# Antibody Fv design against a Clostridium conserved domain protein

Target, a conserved domain protein from Clostridium: MKNKLKKLRLQFGLTQGELAQKLKVARPTISNIEREIYTPSGSLMIRIANFFGKPAEQIFFEDSVMQEEQKII

Starting Fv, numbered sequentially along each chain: VH: QVQLVQSGAEVKKPGASVKVSCKGSGYDFINERLHWVRQAPGQRLEWIGEIIPFIEFEKYNQKFKGRVTLTVDISASTAYMELSSLRSEDTAVYYCARTRLVVEYSIMIWGQGTLVTVSS VL: DVVMTQSPLSLPVTPGEPASISCRSSQSLDDDDDYNTFNWYLQKPGQSPQLLIYGISNRYSGVPDRFSGSGSGTDFTLKISRVEAEDVGVYYCMQRHNGKYTFGQGTKVEIK

The two are predicted to dock like this:
Amino acid sequence: MKNKLKKLRLQFGLTQGELAQKLKVARPTISNIEREIYTPSGSLMIRIANFFGKPAEQIFFEDSVMQEEQKII
Amino acid sequence: QVQLVQSGAEVKKPGASVKVSCKGSGYDFINERLHWVRQAPGQRLEWIGEIIPFIEFEKYNQKFKGRVTLTVDISASTAYMELSSLRSEDTAVYYCARTRLVVEYSIMIWGQGTLVTVSS
Amino acid sequence: DVVMTQSPLSLPVTPGEPASISCRSSQSLDDDDDYNTFNWYLQKPGQSPQLLIYGISNRYSGVPDRFSGSGSGTDFTLKISRVEAEDVGVYYCMQRHNGKYTFGQGTKVEIK
């Protein structure tokens, strides 16, 4: 899942370990989300969104084949 | 031209506490990273900790853990550093400083410093 | 804990001559995930520190081009190609590593 987690975390100068501690997850969880290897659960997405004071949709994005079809119209 | 203006010099006895203030611009203050750094006479600069008000985040140098508290009064555009259980080794000039977010993470804007003297 | 070691600790210079200051860190500047970086500061007599070089080699706004930074890993250098009288003061290296800030001992540059 595409996301802006690394950009947003670094905007606040947090290490992966510090963010993991605040979100009560392991550091590898943060690393894997930022590398787009792991898709966080809906509850974890909400906790991340609340921590940064941003809607989850501004942090996490879906790739959709349908977006290319909309441009044709 | 952003400036950080600190409170005046203080003289304390061992075992007391000191609270140093640092006043900056109000709007930028919530979105800034604020640092505290000290310099004992003839010694190196020593980072004490940082605070990011927007995300309610504080981080401390482990050396000061349990003795230092960083706080912010956003409505007054003022940061505070409180250091407790003072020792003679805590005699230093205490600086507040700010970092621009993103990319640089460099401590760029420093207050004028506050001399804290701890003596019996 | 990161230890930053500067050399020399005292550097008397003649105006117009070059100067070089070394800084060695006990921790390599190697982890991009948390944005580790290395900076140089100058504290002129009676003043607060001021930023000279950030990100190893980038001059901060208003810093003369006679100042240059270089290095990688654990070894970093600040060079002044031609020292001027206004360059006197104490120079500090700083490393940001794993979200923590560590300064060197300082190098006092003075006119001999």

All structures and binding outcomes described here were computed predictions, not measurements.

1. The first candidate shortened two acidic side chains, with heavy-chain E56D in CDR-H2 and heavy-chain E104D in CDR-H3. The starting Fv had no reliable placement on the target, so neither glutamate had assignable contacts. Computed binding went down, and the starting Fv remained the working design. The candidate was not reliably placed either, which left the drop unexplained.

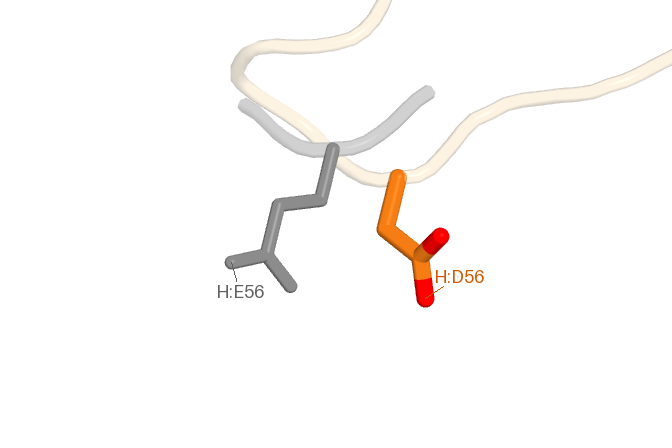
Heavy-chain E56D, with the old side chain gray and the new one orange; target residues are blue in close-ups, but none is near enough to appear here. Dashes in these pictures mark polar contacts in a single prediction; the text goes by what most predictions agree on, which may be fewer bonds.

2. Light-chain D33K reversed a charge in the aspartate-rich stretch of CDR-L1, where the old residue had no established partner. The predicted effect was negative. A loop that needs its acidity to face a lysine-rich target would fit this result, but there were no dependable contacts to confirm it.

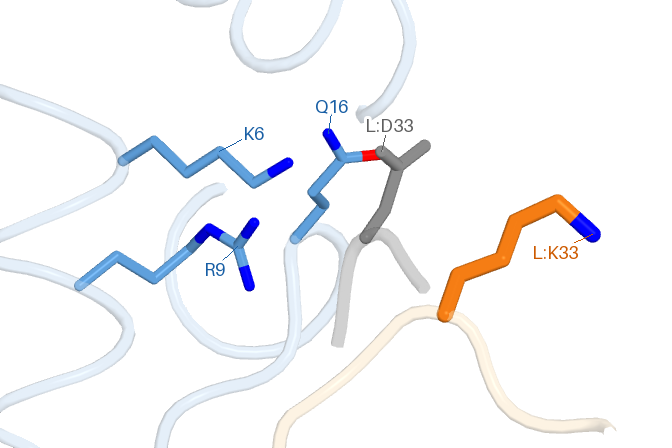
Light-chain D33K, shown with target K6, R9 and Q16.

3. Heavy-chain I52M exchanged a branched CDR-H2 side chain, whose contacts were unknown, for a more flexible one. Predicted binding was essentially unchanged, and the swap was not kept. The pose stayed uncertain; the two residues may simply have been alike enough in size and hydrophobicity.

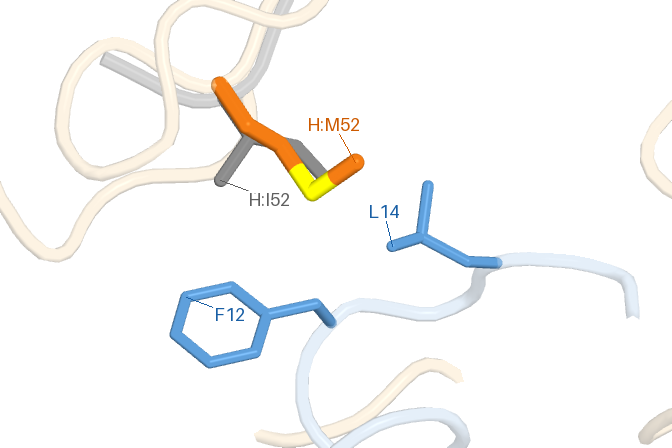
Heavy-chain I52M, shown with target F12 and L14.

4. Heavy-chain R33Q removed a positive charge from CDR-H1, while light-chain N98Y put an aromatic ring into CDR-L3. Neither original residue had a defined contact. Together the swaps reduced predicted binding and were dropped. No trustworthy pose emerged, and their separate effects could not be told apart.

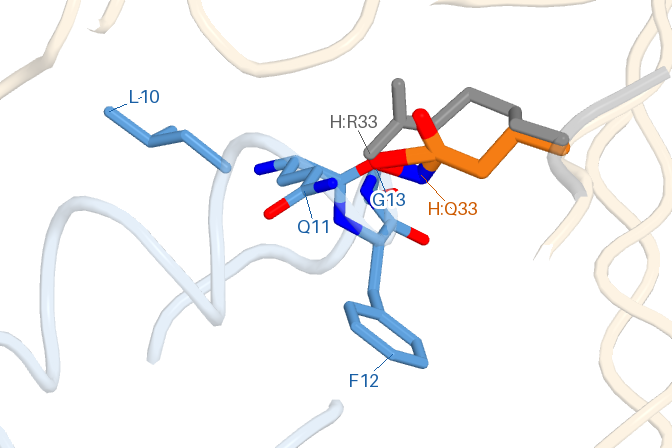
Heavy-chain R33Q, with target L10, Q11, F12 and G13.

5. This candidate paired heavy-chain R33H with heavy-chain K59R, which preserved a positive charge in CDR-H2. What the old residues touched was unresolved. Computed binding held about level, so the working design stayed as it was. With the candidate also lacking a settled pose, both swaps could have been tolerated, or one could have offset the other.

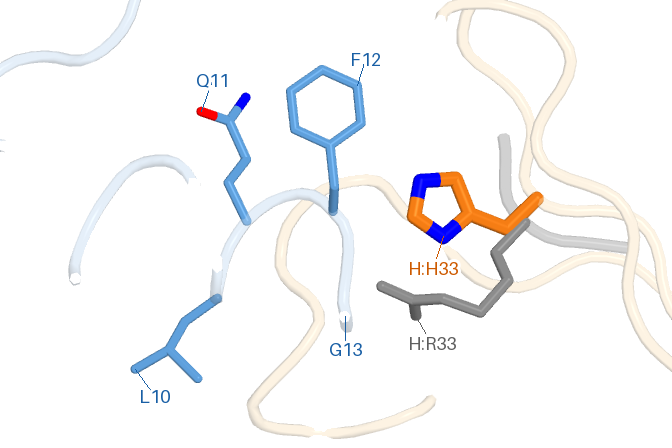
Heavy-chain R33H, with target L10, Q11, F12 and G13.

6. Heavy-chain Y105I replaced a CDR-H3 tyrosine of undetermined role with a smaller aliphatic residue. Predicted binding fell. The ring or its hydroxyl may have helped shape the loop or meet the target, although the modelled complex was too uncertain to show either.

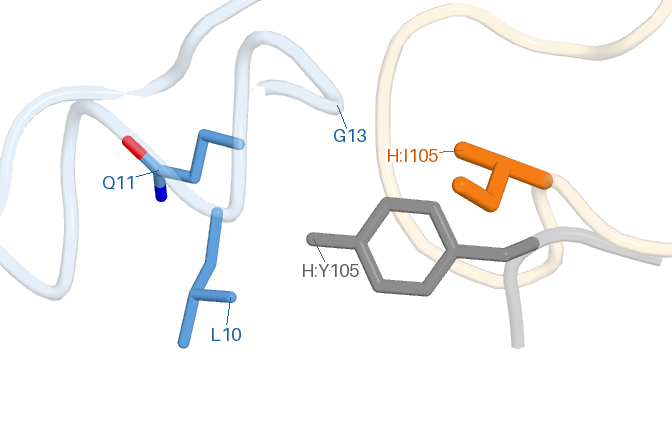
Heavy-chain Y105I, alongside target L10, Q11 and G13.

7. Light-chain D34W put a bulky indole in place of a small CDR-L1 acid with no known target partner. The swap had a negative predicted effect, and the tryptophan found no dependable contact. Either the added bulk or the lost charge could have been responsible.

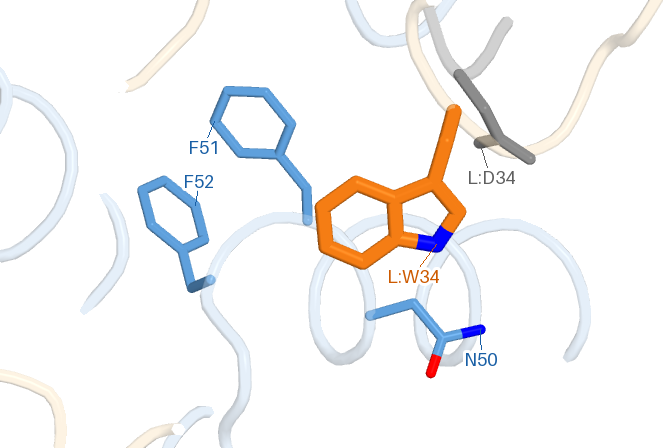
Light-chain D34W, alongside target N50, F51 and F52.

8. Heavy-chain R33E turned the CDR-H1 arginine, its contacts still undefined, into an acid. Computed binding went down, again without a reliable pose. Because the swap came alone, it showed that the predictions preferred arginine to glutamate here, perhaps for its charge or its ability to donate hydrogen bonds.

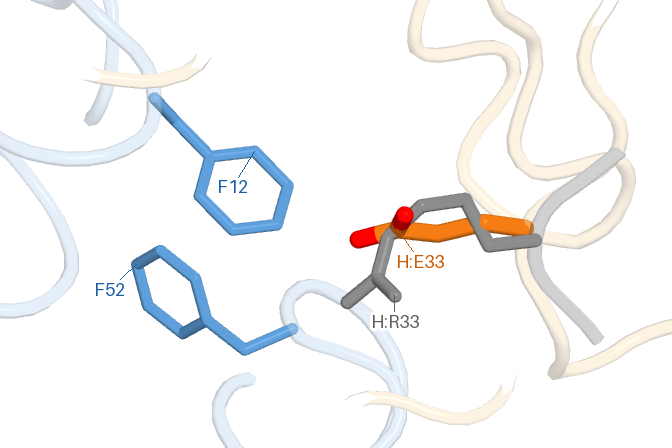
Heavy-chain R33E, shown with target F12 and F52.

9. Light-chain D31S removed an acid from CDR-L1, and light-chain R96K exchanged one basic residue for another in CDR-L3. Neither old side chain could be placed against the target. Predicted binding was reduced. No firm contacts accounted for the loss, and it could not be pinned on either swap.

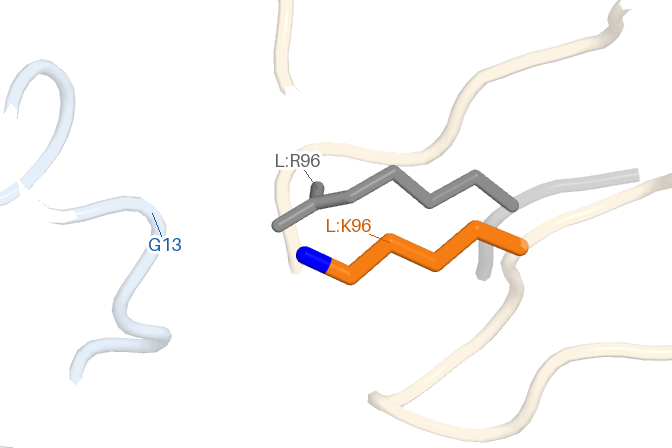
Light-chain R96K, shown with target G13.

10. Heavy-chain L101P constrained the CDR-H3 backbone, and light-chain Y35F took a hydroxyl off CDR-L1, both at positions with unassigned contacts. The pair lowered computed binding. The placement remained doubtful, so a distorted loop and a lost polar interaction were equally speculative explanations.

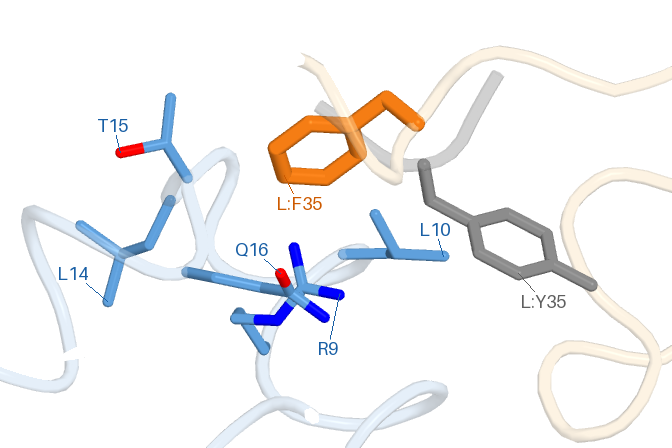
Light-chain Y35F, with target R9, L10, L14, T15 and Q16.

11. Light-chain D31K and D34Y replaced two CDR-L1 aspartates, neither with an identified partner, by a base and an aromatic residue. The predicted effect was negative and the pose unresolved. Every candidate that had removed acid from this loop had now fared worse, which suggested that its negative charge suited the target.

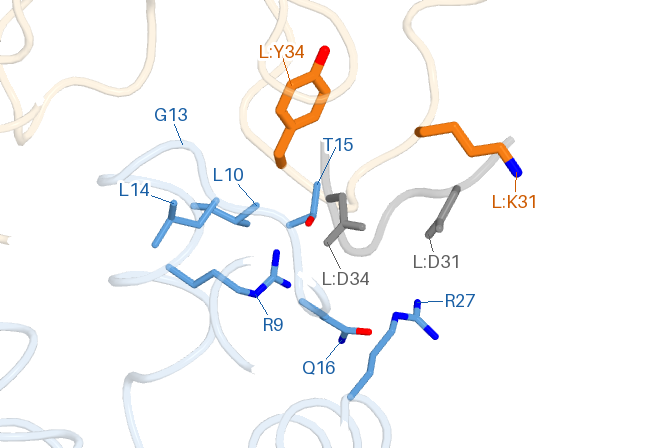
Light-chain D31K and D34Y, with target residues including R9, L10, Q16 and R27.

12. Heavy-chain I55Y introduced a larger, partly polar ring at a CDR-H2 isoleucine whose surroundings were uncertain. Computed binding declined. The tyrosine had no reliable contacts to inspect, but the position may have been better suited to a compact hydrophobic side chain.

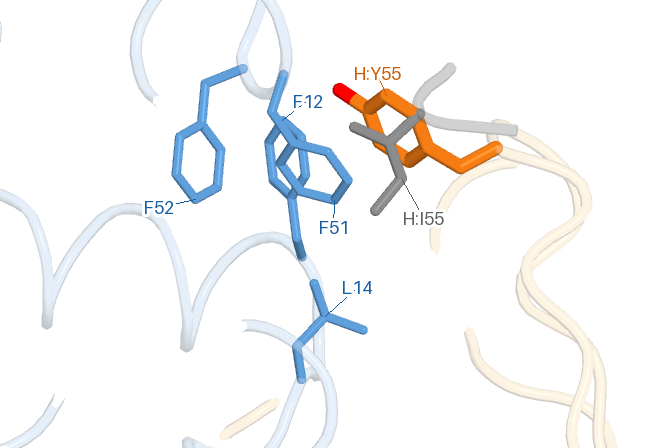
Heavy-chain I55Y, with target F12, L14, F51 and F52.

13. Heavy-chain Y105I and light-chain R96K were next combined, still with no defined contacts for the original residues. Predicted binding went down, leaving the starting Fv as the working design. No clear pose appeared. The heavy-chain swap had already been unfavorable alone, so the result said little about the lysine.

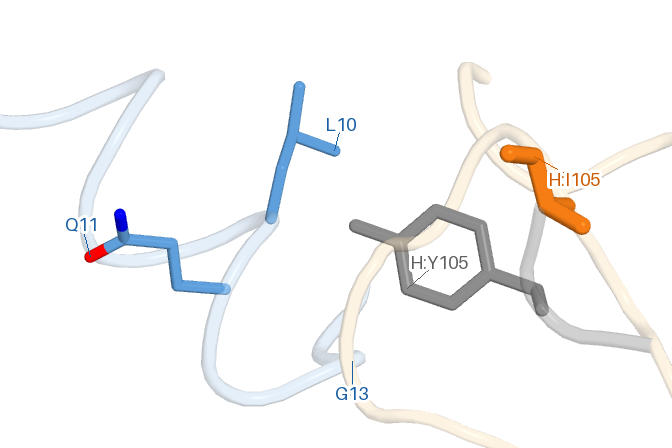
Heavy-chain Y105I, shown with target L10, Q11 and G13.

14. Heavy-chain E32Q neutralized a CDR-H1 acid, and heavy-chain V102Y enlarged a CDR-H3 side chain. Neither old residue had an assignable contact. Predicted binding improved, and both swaps entered the working design, which now had an interpretable pose. The new tyrosine rested against target Q11 and F12, whereas the glutamine made no consistent contact. An aromatic ring reaching farther than valine was a plausible cause, though the charge change may also have helped and neither swap was tested alone.

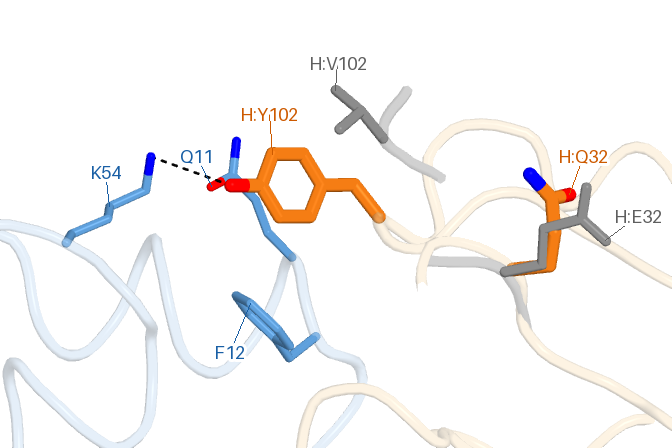
Heavy-chain V102Y and E32Q, with target Q11, F12 and K54.

15. Heavy-chain R33I and L101W altered two residues that lay against target F12 in the working design. The arginine also hydrogen-bonded to that residue's backbone. Computed binding dropped sharply, and the candidate, which no longer had a reliable pose, was discarded. An isoleucine side chain cannot donate that hydrogen bond, and tryptophan may have crowded the target's phenyl ring; either could have disrupted the site.

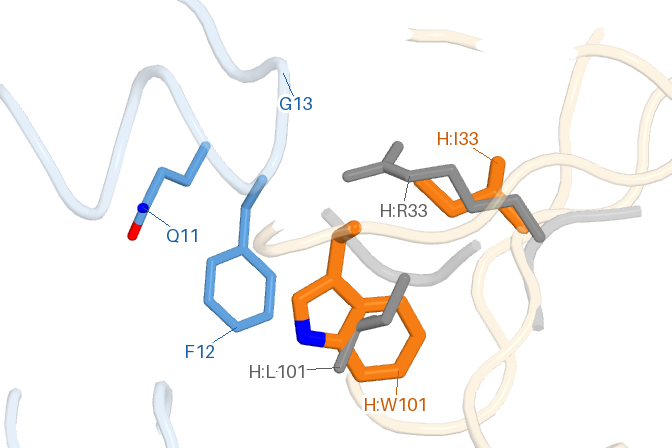
Heavy-chain L101W and R33I, with target Q11, F12 and G13.

16. Light-chain Y35G removed a ring that leaned on target L10 and Q11, while light-chain R96E reversed the charge of a residue that grazed target L10 and G13. The predicted effect was strongly negative, and neither swap was kept. The defined pose disappeared. Lost packing, a looser CDR-L1 or an acid near the target's backbone carbonyls might each have contributed.

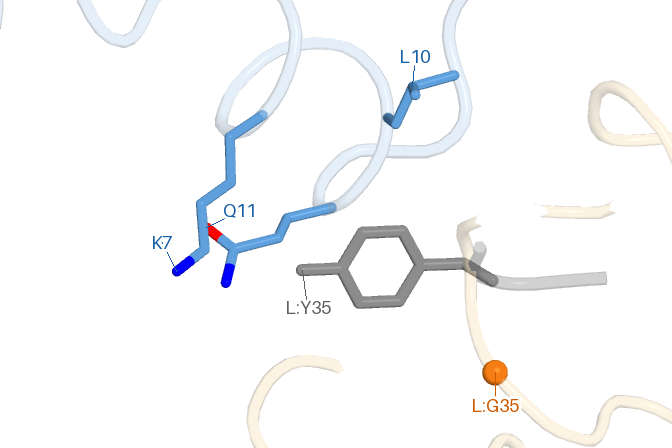
Light-chain Y35G, with target K7, L10 and Q11.

17. Heavy-chain E56D was paired with heavy-chain V103T. The glutamate had hydrogen-bonded through its backbone to target K22. The valine had sat against target Q11 and G13, forming a backbone-to-backbone hydrogen bond with the former. Computed binding rose substantially, and both swaps were carried forward. The aspartate kept the bond to target K22, while the threonine only brushed target Q11. Elsewhere, the heavy-chain I55 backbone gained a hydrogen bond to target K22, heavy-chain K59 met target E18, and heavy-chain Y102 reached target L8. Heavy-chain Y102 and light-chain Y35 both lost their packing against target Q11. The benefit may therefore have come from a resettling of the wider interface. Heavy-chain E56D had also been in the unfavorable first candidate, but with another partner swap and background, so its own effect remained unknown.

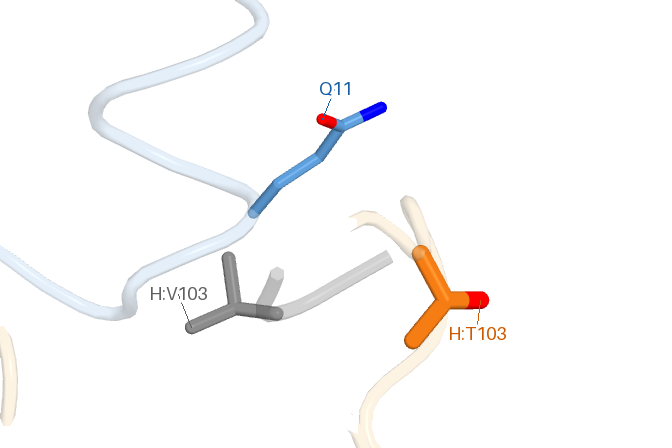
Heavy-chain V103T, shown with target Q11.

18. Heavy-chain R100P placed a proline in CDR-H3, where the arginine had made only glancing contact with target Q11. Predicted binding improved, and the swap joined the working design. The proline had no persistent target contact, but the heavy-chain Y102 backbone gained a hydrogen bond to target Q11, and heavy-chain E104 settled against target K7. Heavy-chain K59 lost its packing against target E18, and light-chain R96 lost a hydrogen bond to the target L10 backbone. The proline probably acted indirectly, perhaps by holding the loop in a shape that presented its neighbors well.

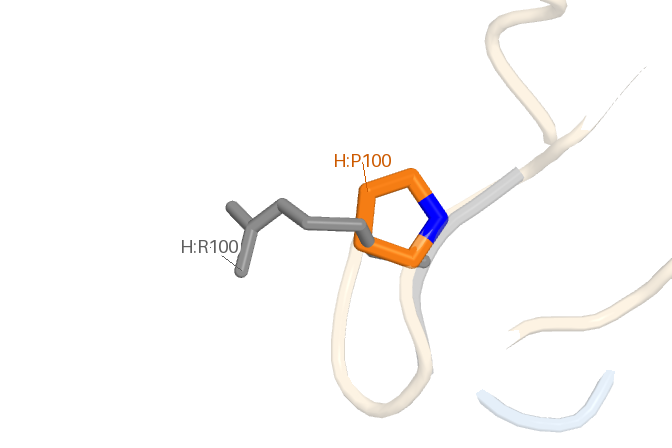
Heavy-chain R100P, with no target residue near enough to be drawn.

The best design overall was candidate 18, which carried heavy-chain E32Q, E56D, R100P, V102Y and V103T on an unchanged light chain. Its predicted binding was far better than that of the starting Fv, and its interface was modelled with confidence.

Final sequence: VH: QVQLVQSGAEVKKPGASVKVSCKGSGYDFINQRLHWVRQAPGQRLEWIGEIIPFIDFEKYNQKFKGRVTLTVDISASTAYMELSSLRSEDTAVYYCARTPLYTEYSIMIWGQGTLVTVSS VL: DVVMTQSPLSLPVTPGEPASISCRSSQSLDDDDDYNTFNWYLQKPGQSPQLLIYGISNRYSGVPDRFSGSGSGTDFTLKISRVEAEDVGVYYCMQRHNGKYTFGQGTKVEIK

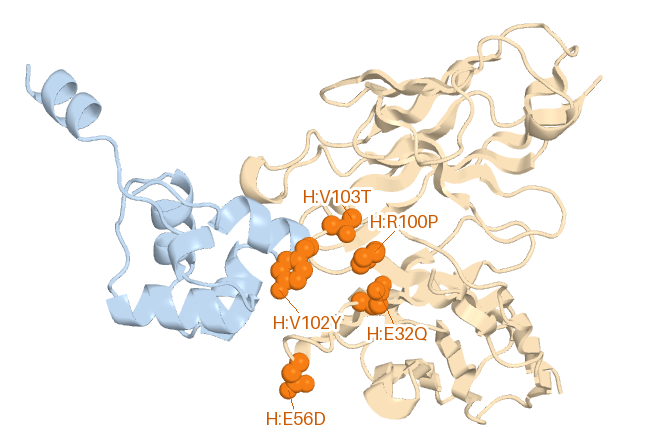
The whole final complex, with the target pale blue, the binder pale orange and the side chains that differ from the start as orange spheres.

The predictions favored a binder that surrounded target F12 with hydrophobic and aromatic side chains, supplied by heavy-chain F54, I55, L101 and Y102. Heavy-chain Y102 also lay against target L8 and K54 and hydrogen-bonded to the target F52 backbone, a role suited to a ring with a polar tip. Heavy-chain I55 extended the patch to target L14 and F51, and heavy-chain F57 covered target L14, E18 and K22.

Around this patch, the favored design used long basic side chains to reach the target's backbone. Heavy-chain R33 hydrogen-bonded to target F12, and heavy-chain K59 and light-chain R96 to target G13, with the lysine also forming a salt bridge to target E18. The binder's own backbone bonded to target K22 through heavy-chain I55 and D56, and to target K6 and R9 through light-chain D31 and D32, respectively. Light-chain D34 rested on target L10, and heavy-chain E104 on target K7 and Q11. Heavy-chain P100 and T103 made little contact and may have served mainly to shape CDR-H3.

Single swaps argued against an acid at heavy-chain 33, tyrosine at heavy-chain 55, isoleucine at heavy-chain 105, lysine at light-chain 33 and tryptophan at light-chain 34, although all were judged before a reliable pose existed. The largest predicted losses came from the pairs heavy-chain R33I with L101W and light-chain Y35G with R96E. Overall, the predictions favored preserving those residues facing target L10 to G13, keeping CDR-L1 acidic, and giving CDR-H3 an aromatic residue able to reach target F12.